Mutating an antibody Fv against a PadR family regulator

The target is a PadR family transcriptional regulator from a Candidatus Bathyarchaeota archaeon.

Target sequence: MKPELKPTVQERSLKAFLDLAILCALTDHPMTGYEINRLFLKKHRIFIGPSTIYSKLTSMERKGWIECIRNKAGRVYGLTEKGRKIAAKMADITREIQGFIRIMLKCRD

Starting Fv, with VH and VL each numbered sequentially: VH: EVQLVESGGGLVQPGGSLRLSCAASGFTFSSYYMHWVRQAPGKGLEWVGLIRLDYGITIYDPKFQDRATISADNSKNTAYLQMNSLRAEDTAVYYCARGEATLMDYWGQGTLVTVSS VL: DIQMTQSPSSLSASVGDRVTITCRASRDISYRLNWYQQKPGKAPKVLIYYTDRLEEGVPSRFSGSGSGTDYTLTISSLQPEDFATYYCLQTDDSSKTFGQGTKVEIK

The predicted pose of the binder on its target:
């Protein structure tokens, strides 16, 4: 992969699957939106805007995947049982994503 | 099958202490929040606090912070509520409940504590 | 501390009536409100969580709505088994606060 395409693909992929990436980040322990973004920056060298993170957290809470455990110096989010069940299926979900992307981006044949 | 059984209720004198147990079965104990809620006779519900062992989280309502201790023993699948310096207004049915931090989806039958001289 | 004010304190209604119970928070709680039902001598049971999410096994005649500080539980057609006391619970704060309760009596 050429260097100029590689960072774009990683950033677009993280943003496209941000809810799934947040689920994975929360598997071990609860985090704030700030801590999640720090994790993405450290692990993937990708910065996600704060408003994008918080908008995604809000939508995930409305879907019942996560809950706000504490609300003092910032909201701390953790997985619900529903969110944990989705995270447990992540290997199958990843396989489906990879399969569809291969079909969708098949230019030569 | 999920089961929660509270015990340890009874008559206590003012200034005394209570130590209630909530024996749990049918789920992975350390991976759920355990809540304590009380209800004085003829009155409404009052949240006391919660614990979740695998996250190391314990939260109290400020009203009880200085005299209540919530703990749990994963080897016995049991949550505990200790309250000290009891007063007549602490007379209540004490419930334990299991669930999420924001959702108590299963409740025990409760145990009555009476604080009376 | 978040104050939760429930109204009415009690009501009497006939089977088939539409019943509405309201709960007001002292500040915006951003949809983080549950409804519980308690029958005499029994432990409470959750009906609705996160404003409008119906718990599994709860009849569809129960519904929730609201935003900001004002939230509503509606029973579209009251049944004899709905005679109970209803409590709202805010879950926005680390500490949880119940409303005072609404006793629903069947005429």
């Amino acid at each position: 992969m050429k260097p100029e395409l590689k960072p774009t693909v990683q950033e677009r992929s993280l943003k496209a699957f941000l809810d799934l990436a947040i689920l994975c980040a929360l598997t071990d322990h609860p985090m704030t939106g700030y801590e999640i973004n720090r994790l993405f920056l450290k692990k993937h060298r990708i910065f996600i805007g704060p408003s994008t993170i918080y908008s995604k957290l809000t939508s995930m809470e409305r879907k019942g995947w996560i809950e706000c455990i504490r609300n003092k110096a910032g909201r701390v989010y953790g997985l619900t049982e529903k969110g944990r069940k989705i995270a447990a299926k992540m290997a199958d979900i990843t396989r489906e994503i990879q399969g569809f992307i291969r079909i969708m981006l098949k230019c030569r044949d | 099958e999920v089961q929660l059984v509270e015990s340890g209720g009874g008559l206590v004198q003012p200034g005394g202490s209570l130590r209630l147990s909530c024996a749990a079965s049918g789920f992975t104990f350390s991976s759920y929040y355990m809540h304590w809620v009380r209800q004085a006779p003829g009155k409404g519900l009052e949240w006391v606090g919660l614990i979740r062992l695998d996250y190391g989280i314990t939260i109290y309502d400020p009203k009880f912070q200085d005299r209540a201790t919530i703990s749990a023993d994963n080897s016995k699948n049991t949550a505990y509520l200790q309250m000290n310096s009891l007063r007549a207004e602490d007379t209540a049915v004490y419930y334990c409940a299991r669930g999420e931090a924001t959702l108590m989806d299963y409740w025990g039958q409760g145990t009555l504590v009476t604080v009376s001289s | 501390d978040i104050q939760m004010t429930q109204s009415p304190s009690s009501l009497s209604a006939s089977v088939g009536d539409r019943v509405t119970i309201t709960c007001r928070a002292s500040r915006d709680i951003s949809y983080r409100l549950n409804w519980y039902q308690q029958k005499p001598g029994k432990a409470p049971k959750v009906l609705i969580y996160y404003t409008d999410r119906l718990e599994e096994g709860v009849p569809s005649r129960f519904s929730g709505s609201g935003s900001g500080t004002d939230y509503t539980l509606t029973i579209s057609s009251l049944q004899p088994e709905d005679f109970a006391t209803y409590y709202c619970l805010q879950t926005d704060d680390s500490s949880k606060t119940f409303g005072q309760g609404t006793k629903v009596e069947i005429k």

Every structure here is predicted, and every binding outcome is computed from the modelled interface rather than measured.

1. Problem: Is VL Y31F/T91S expected to enhance or reduce affinity? Solution: It is expected to reduce it, so the starting Fv remains the working design. VL Y31 in CDR-L1 rests against target R62, which phenylalanine only grazes. VL position 91 in CDR-L3 brushes target C68 either way. Looser packing may explain the loss, but neither mutation is tested alone.

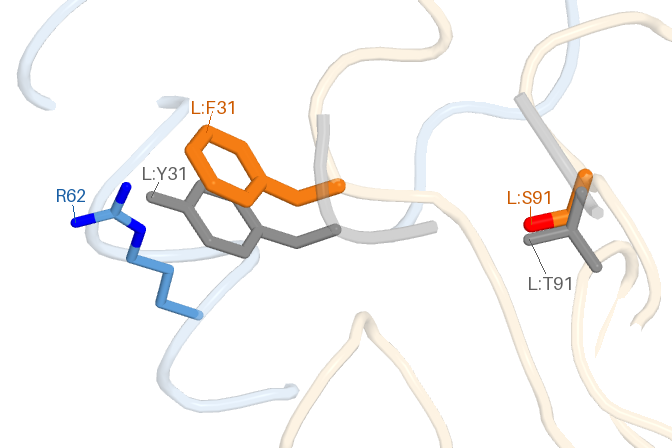
VL Y31F/T91S near target R62, with old side chains gray, new ones orange and target residues blue. The close-ups each come from a single predicted structure, whose polar contacts are dashed; some don't hold up in repeat predictions, and the text doesn't count them.

2. Problem: What happens to affinity when VH R52Q and VL S94D are introduced? Solution: Predicted affinity falls sharply. The chemistry looks attractive: CDR-H2 sheds a positive charge near target R84, and the CDR-L3 aspartate forms a salt bridge with target R70. However, VH Y55 and T102 lose their packing on target P30 and E67 respectively, which may outweigh those gains.

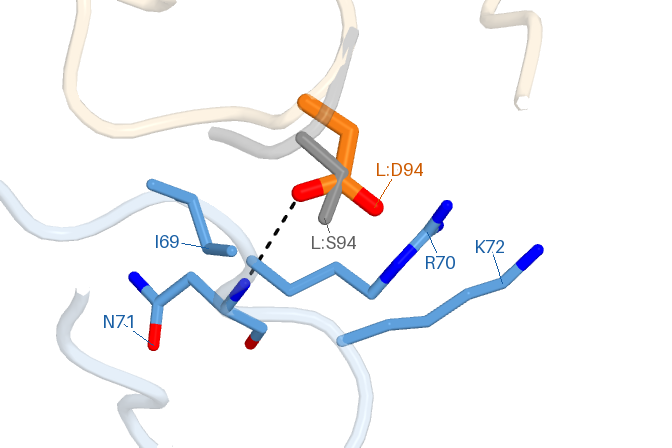
VL S94D with target I69, R70, N71 and K72.

3. Problem: How would you characterise the effect of VH E100D/A101S on binding? Solution: Very unfavourable: predicted binding suffers greatly. In the working design's CDR-H3, VH E100 lies against target T80 and hydrogen-bonds to the target E81 backbone. VH A101 contacts target I69 and bonds through its backbone to target E67. The variant cannot be placed reliably, so its contacts are unknown.

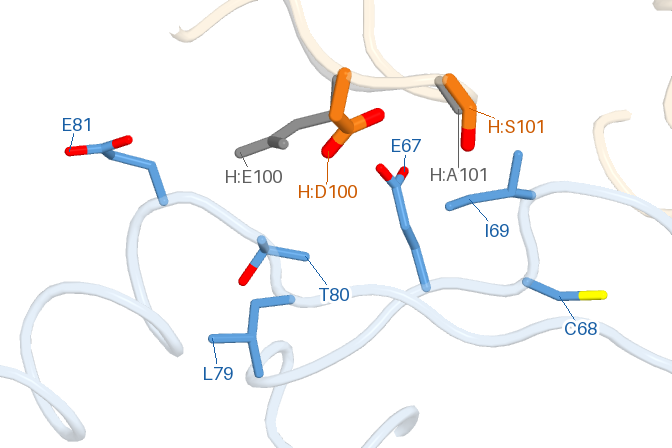
VH E100D/A101S laid onto the earlier pose, with target E67, I69, T80 and E81.

4. Problem: Should VH E100D alone bind worse than the working design? Solution: Yes, it is predicted to bind far worse, again without a dependable pose. Aspartate keeps the charge but is one carbon shorter. In this particular design, it may struggle to reach target T80 and E81.

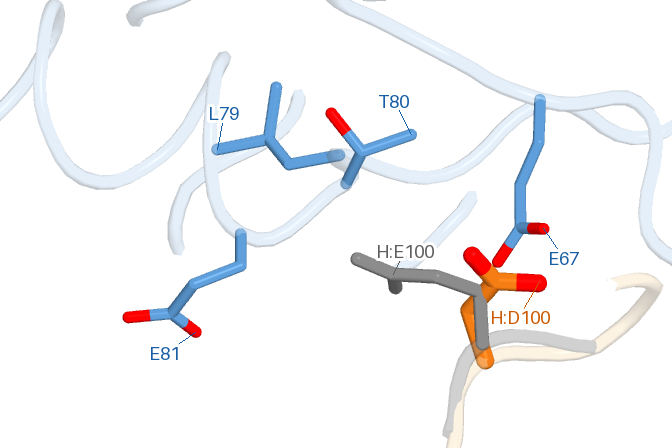
VH E100D laid onto the earlier pose, with target E67, L79, T80 and E81.

5. Problem: Is VH Y55R/T102N with VL S30N/Y31N expected to enhance or reduce affinity? Solution: It is expected to reduce it. In CDR-H2, VH Y55R gives up packing on target P30 and a hydrogen bond to target R84, while VL Y31N lets go of target R62. New hydrogen bonds, including VH N102 to the target C68 backbone and VL N30 to target R75, apparently fail to compensate for the lost rings.

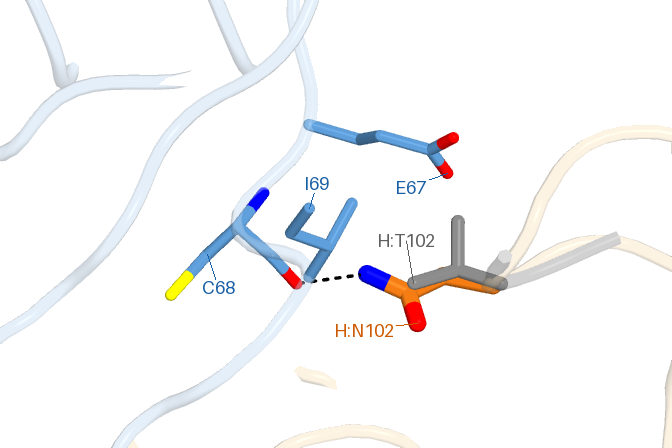
VH T102N with target E67, C68 and I69.

6. Problem: What happens to affinity with VH Y33H/Y55H? Solution: Predicted affinity falls. VH Y33 in CDR-H1 leans on target I69, whereas histidine merely skims target E67. VH H55 keeps neither tyrosine contact, with target P30 or R84, and the binder shifts. The smaller rings probably fill this surface less well.

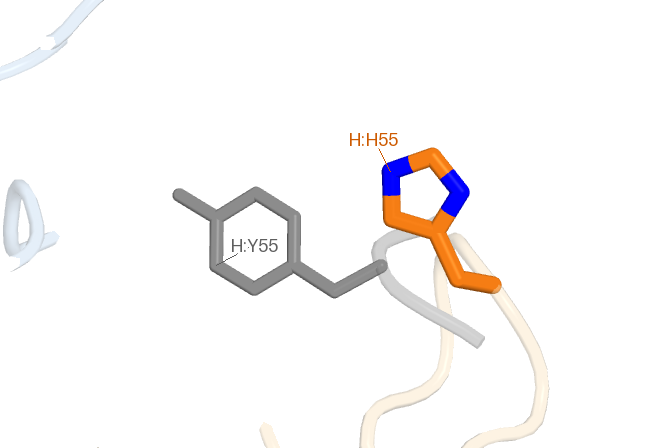
VH Y55H, with the old binder laid onto the new pose and no target residue near enough to draw.

7. Problem: How does VH T102Y with VL Y31Q affect binding? Solution: Very unfavourably, by prediction. VH T102 in CDR-H3 normally hydrogen-bonds to target E67 through both backbone and side chain, an arrangement that bulky tyrosine may not reproduce. The VL ring beside target R62 also disappears. With no reliable pose, the cause stays uncertain.

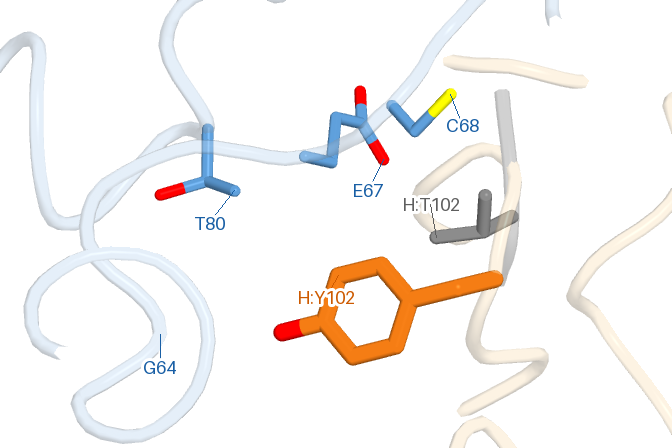
VH T102Y with target G64, E67, C68 and T80.

8. Problem: Should the VH T58V variant bind worse than the working design? Solution: No, it is predicted to bind better, and it becomes the working design. Valine swaps a hydroxyl for a methyl in CDR-H2, yet both residues only graze target R70. Elsewhere, VL R53 approaches the like charge of target R62. These contacts do not explain the gain.

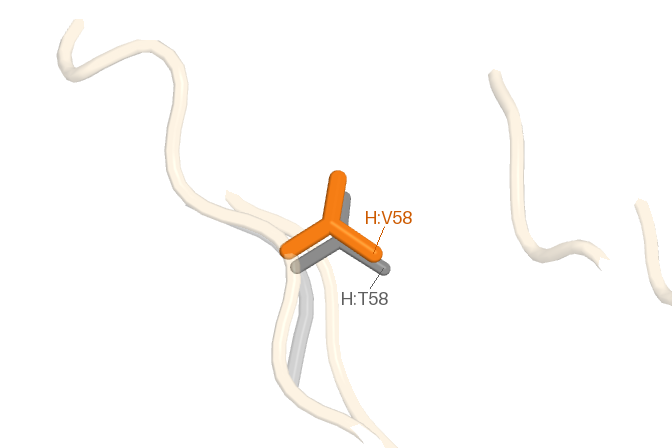
VH T58V, with no target residue near enough to draw.

9. Problem: Is VH Y32D with VL D93E expected to enhance or reduce affinity? Solution: It is expected to reduce it greatly. VH D32 in CDR-H1 gains a salt bridge to target R84, while VL position 93 in CDR-L3 trades a faint contact with target N71 for one with R70. The cost may lie elsewhere: VH Y55 stops packing against target P30, and VL D92 loses its hydrogen bond to target N71, although it gains bonds to R70.

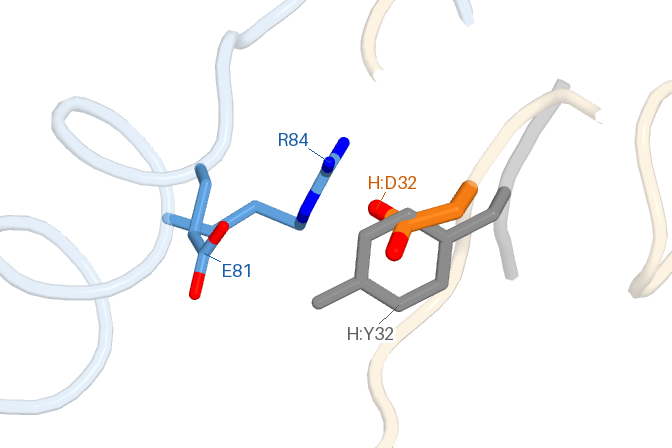
VH Y32D with target E81 and R84.

10. Problem: What happens to affinity when VH T102F and VL D92E are introduced? Solution: Computed affinity falls steeply. VL E92 in CDR-L3 still bonds to target N71 and pairs with target R75. VH F102 lies against target E67 but loses threonine's hydrogen bonds to it. Leaving that carboxylate beside a nonpolar ring is a plausible cause, though the mutations are not separated.

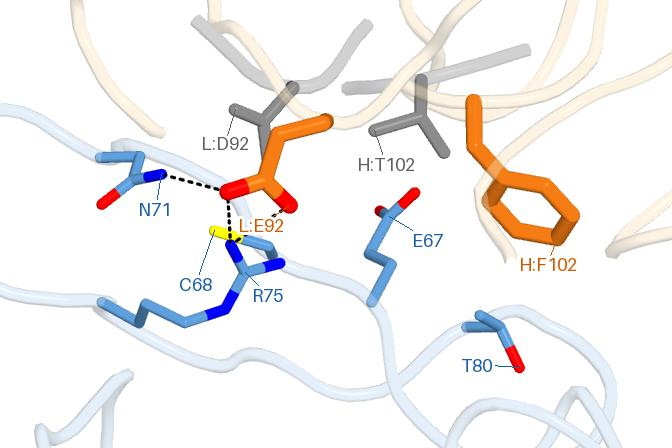
VH T102F and VL D92E with target E67, C68, N71, R75 and T80.

11. Problem: How would you characterise the effect of VH V58I/D105T with VL S95P/K96Q? Solution: Favourable: predicted binding improves, and all four mutations enter the working design. None of the new residues, spread over CDR-H2, CDR-H3 and CDR-L3, holds a lasting target contact. VL R53 gains a hydrogen bond to the target E61 backbone and eases away from the charge of target R62, although contacts with target I69 and N71 are lost. The benefit may be indirect, perhaps through loop shape.

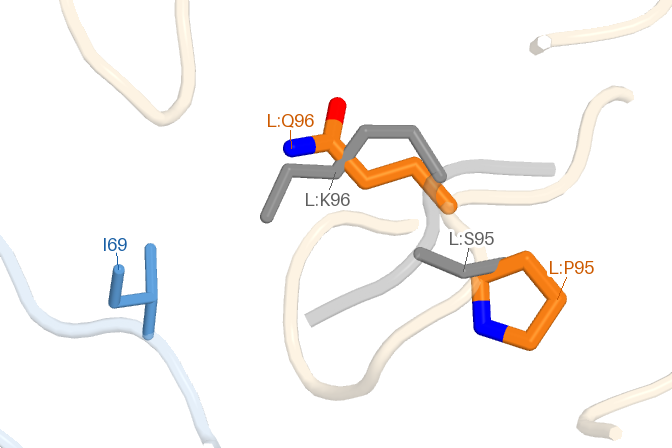
VL S95P/K96Q with target I69.

12. Problem: Should VH E100N with VL D92Q bind worse than the working design? Solution: Yes, far worse by prediction. Both acids become neutral amides. VH N100 loses the hold on target T80 and E81, and VL Q92 exchanges a salt bridge and backbone hydrogen bond with target R75 for packing on target R70. Either loss could be responsible.

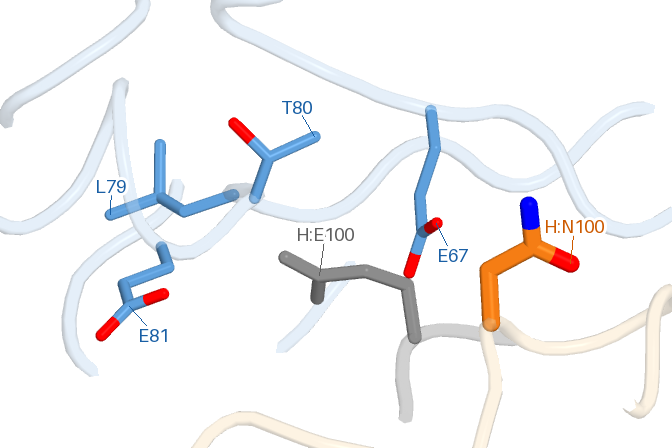
VH E100N with target E67, L79, T80 and E81.

13. Problem: Is VL Y31E expected to enhance or reduce affinity? Solution: It is expected to do neither, and the working design keeps tyrosine. By now that ring only brushes target R62, and glutamate does the same without forming a salt bridge. The position seems to contribute little in this design.

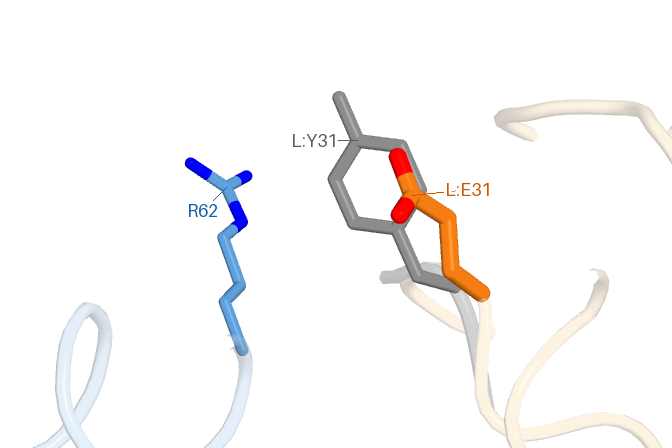
VL Y31E with target R62.

14. Problem: What happens to affinity with VH Y33M/Y55H/I59M and VL R32T? Solution: Predicted affinity drops heavily, and no trustworthy pose emerges. In the working design, VH Y33 and I59 touch the target only lightly. VH Y55, however, engages target H29, P30 and R84, while VL R32 in CDR-L1 pairs with target E61 and rests on C68. Replacing these better-connected residues is the likelier cause.

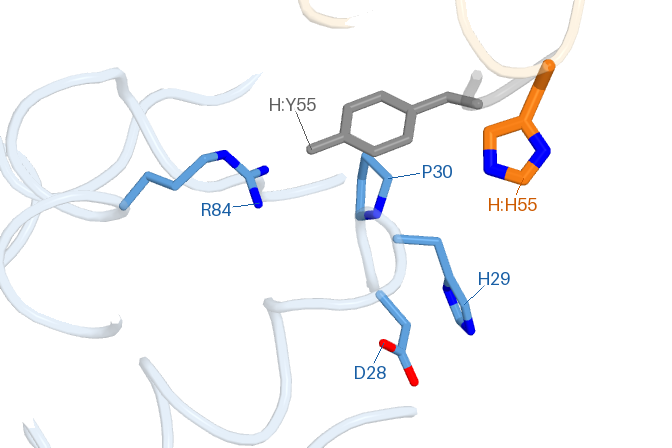
VH Y55H laid onto the earlier pose, with target D28, H29, P30 and R84.

15. Problem: How does VH I59T with VL D93E affect binding? Solution: Favourably: modelled binding improves, and both mutations join the working design. VH position 59 in CDR-H2 gives up a glancing contact with target I69, while VL E93 preserves the salt bridge to target R70. VH T102 and VL Q96 now settle against target I69, and VH Y55 reaches target D28. Together the mutations may allow a closer fit.

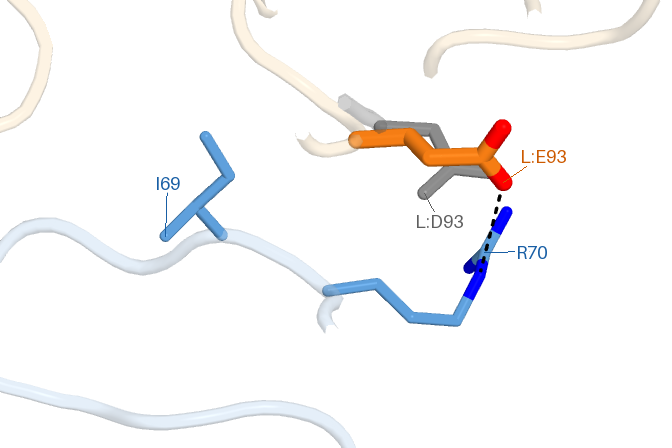
VL D93E with target I69 and R70.

16. Problem: Should VL R27W/R53I/T91I/D92W bind worse than the working design? Solution: Yes, it is predicted to bind far worse. VL W92 lies against target R75 but forfeits the salt bridges to target R70 and R75. VL I53 in CDR-L2 loses arginine's hydrogen bonds to the target backbone at E61 and R62, and VL W27 and I91 offer little contact. Hydrophobic bulk seems a poor substitute for these polar bonds.

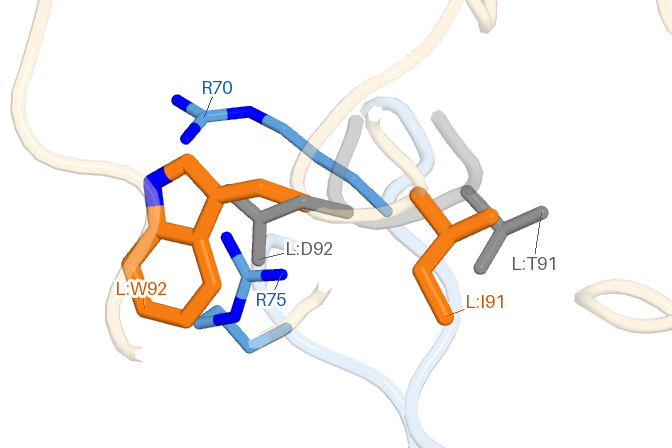
VL T91I/D92W with target R70 and R75.

17. Problem: Is VH E100D expected to enhance or reduce affinity in the present working design? Solution: It is expected to do neither, so glutamate stays. Aspartate now retains the contacts with target T80 and E81 and adds a salt bridge to target R84, while VH Y32 and R98 also engage target E81. The contrast with variant 4 suggests that the intervening mutations let the loop accommodate a shorter acid.

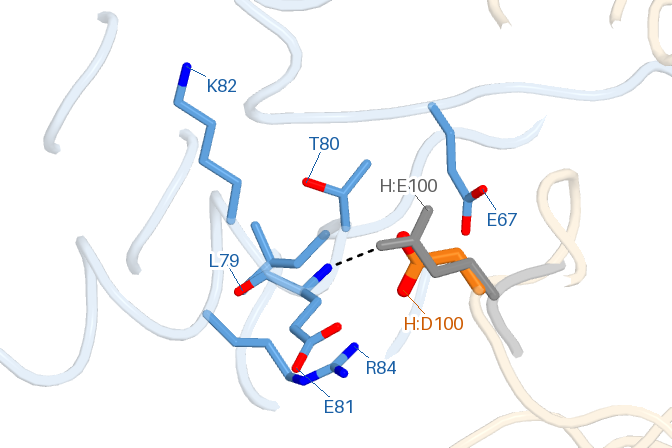
VH E100D with target E67, T80, E81 and R84.

The best design overall is variant 15, predicted to bind far better than the start and modelled with a confident interface. It carries VH T58I/I59T/D105T and VL D93E/S95P/K96Q.

Final sequence: VH: EVQLVESGGGLVQPGGSLRLSCAASGFTFSSYYMHWVRQAPGKGLEWVGLIRLDYGIITYDPKFQDRATISADNSKNTAYLQMNSLRAEDTAVYYCARGEATLMTYWGQGTLVTVSS VL: DIQMTQSPSSLSASVGDRVTITCRASRDISYRLNWYQQKPGKAPKVLIYYTDRLEEGVPSRFSGSGSGTDYTLTISSLQPEDFATYYCLQTDESPQTFGQGTKVEIK

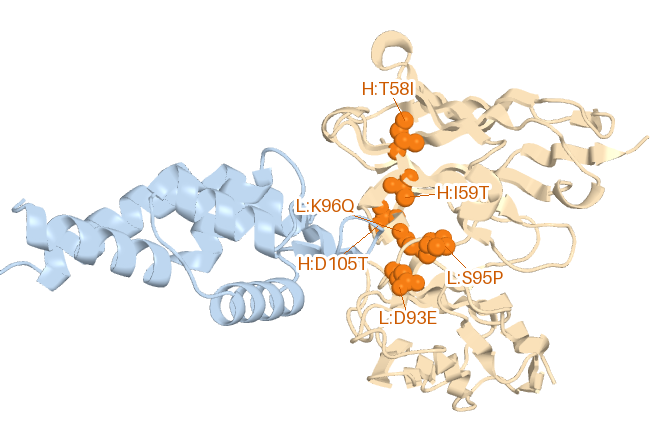
The whole final complex, with the target pale blue, the binder pale orange and side chains that differ from the start as orange spheres.

What, then, does this target want from a binder? In VH, the predictions favour tyrosine at 55, spanning target D28 to P30 and bonding to target R84. They favour an acid at VH 100 beside target T80 and E81, with glutamate the safer choice, and the small VH A101 and T102 hydrogen-bonding to target E67. In VL, they favour acids at 92 and 93 facing the target's R70 and R75 patch, with VL R32, Y50 and R53 around target E61 and R62. Most of these preferences are inferred from combined mutations.

The predictions disfavour variants that replace VH Y55, put an aromatic ring at VH 102 or remove the charge at VL 92, and a new salt bridge is no guarantee of improvement. The predicted gains come from keeping the central contacts and adjusting their neighbours.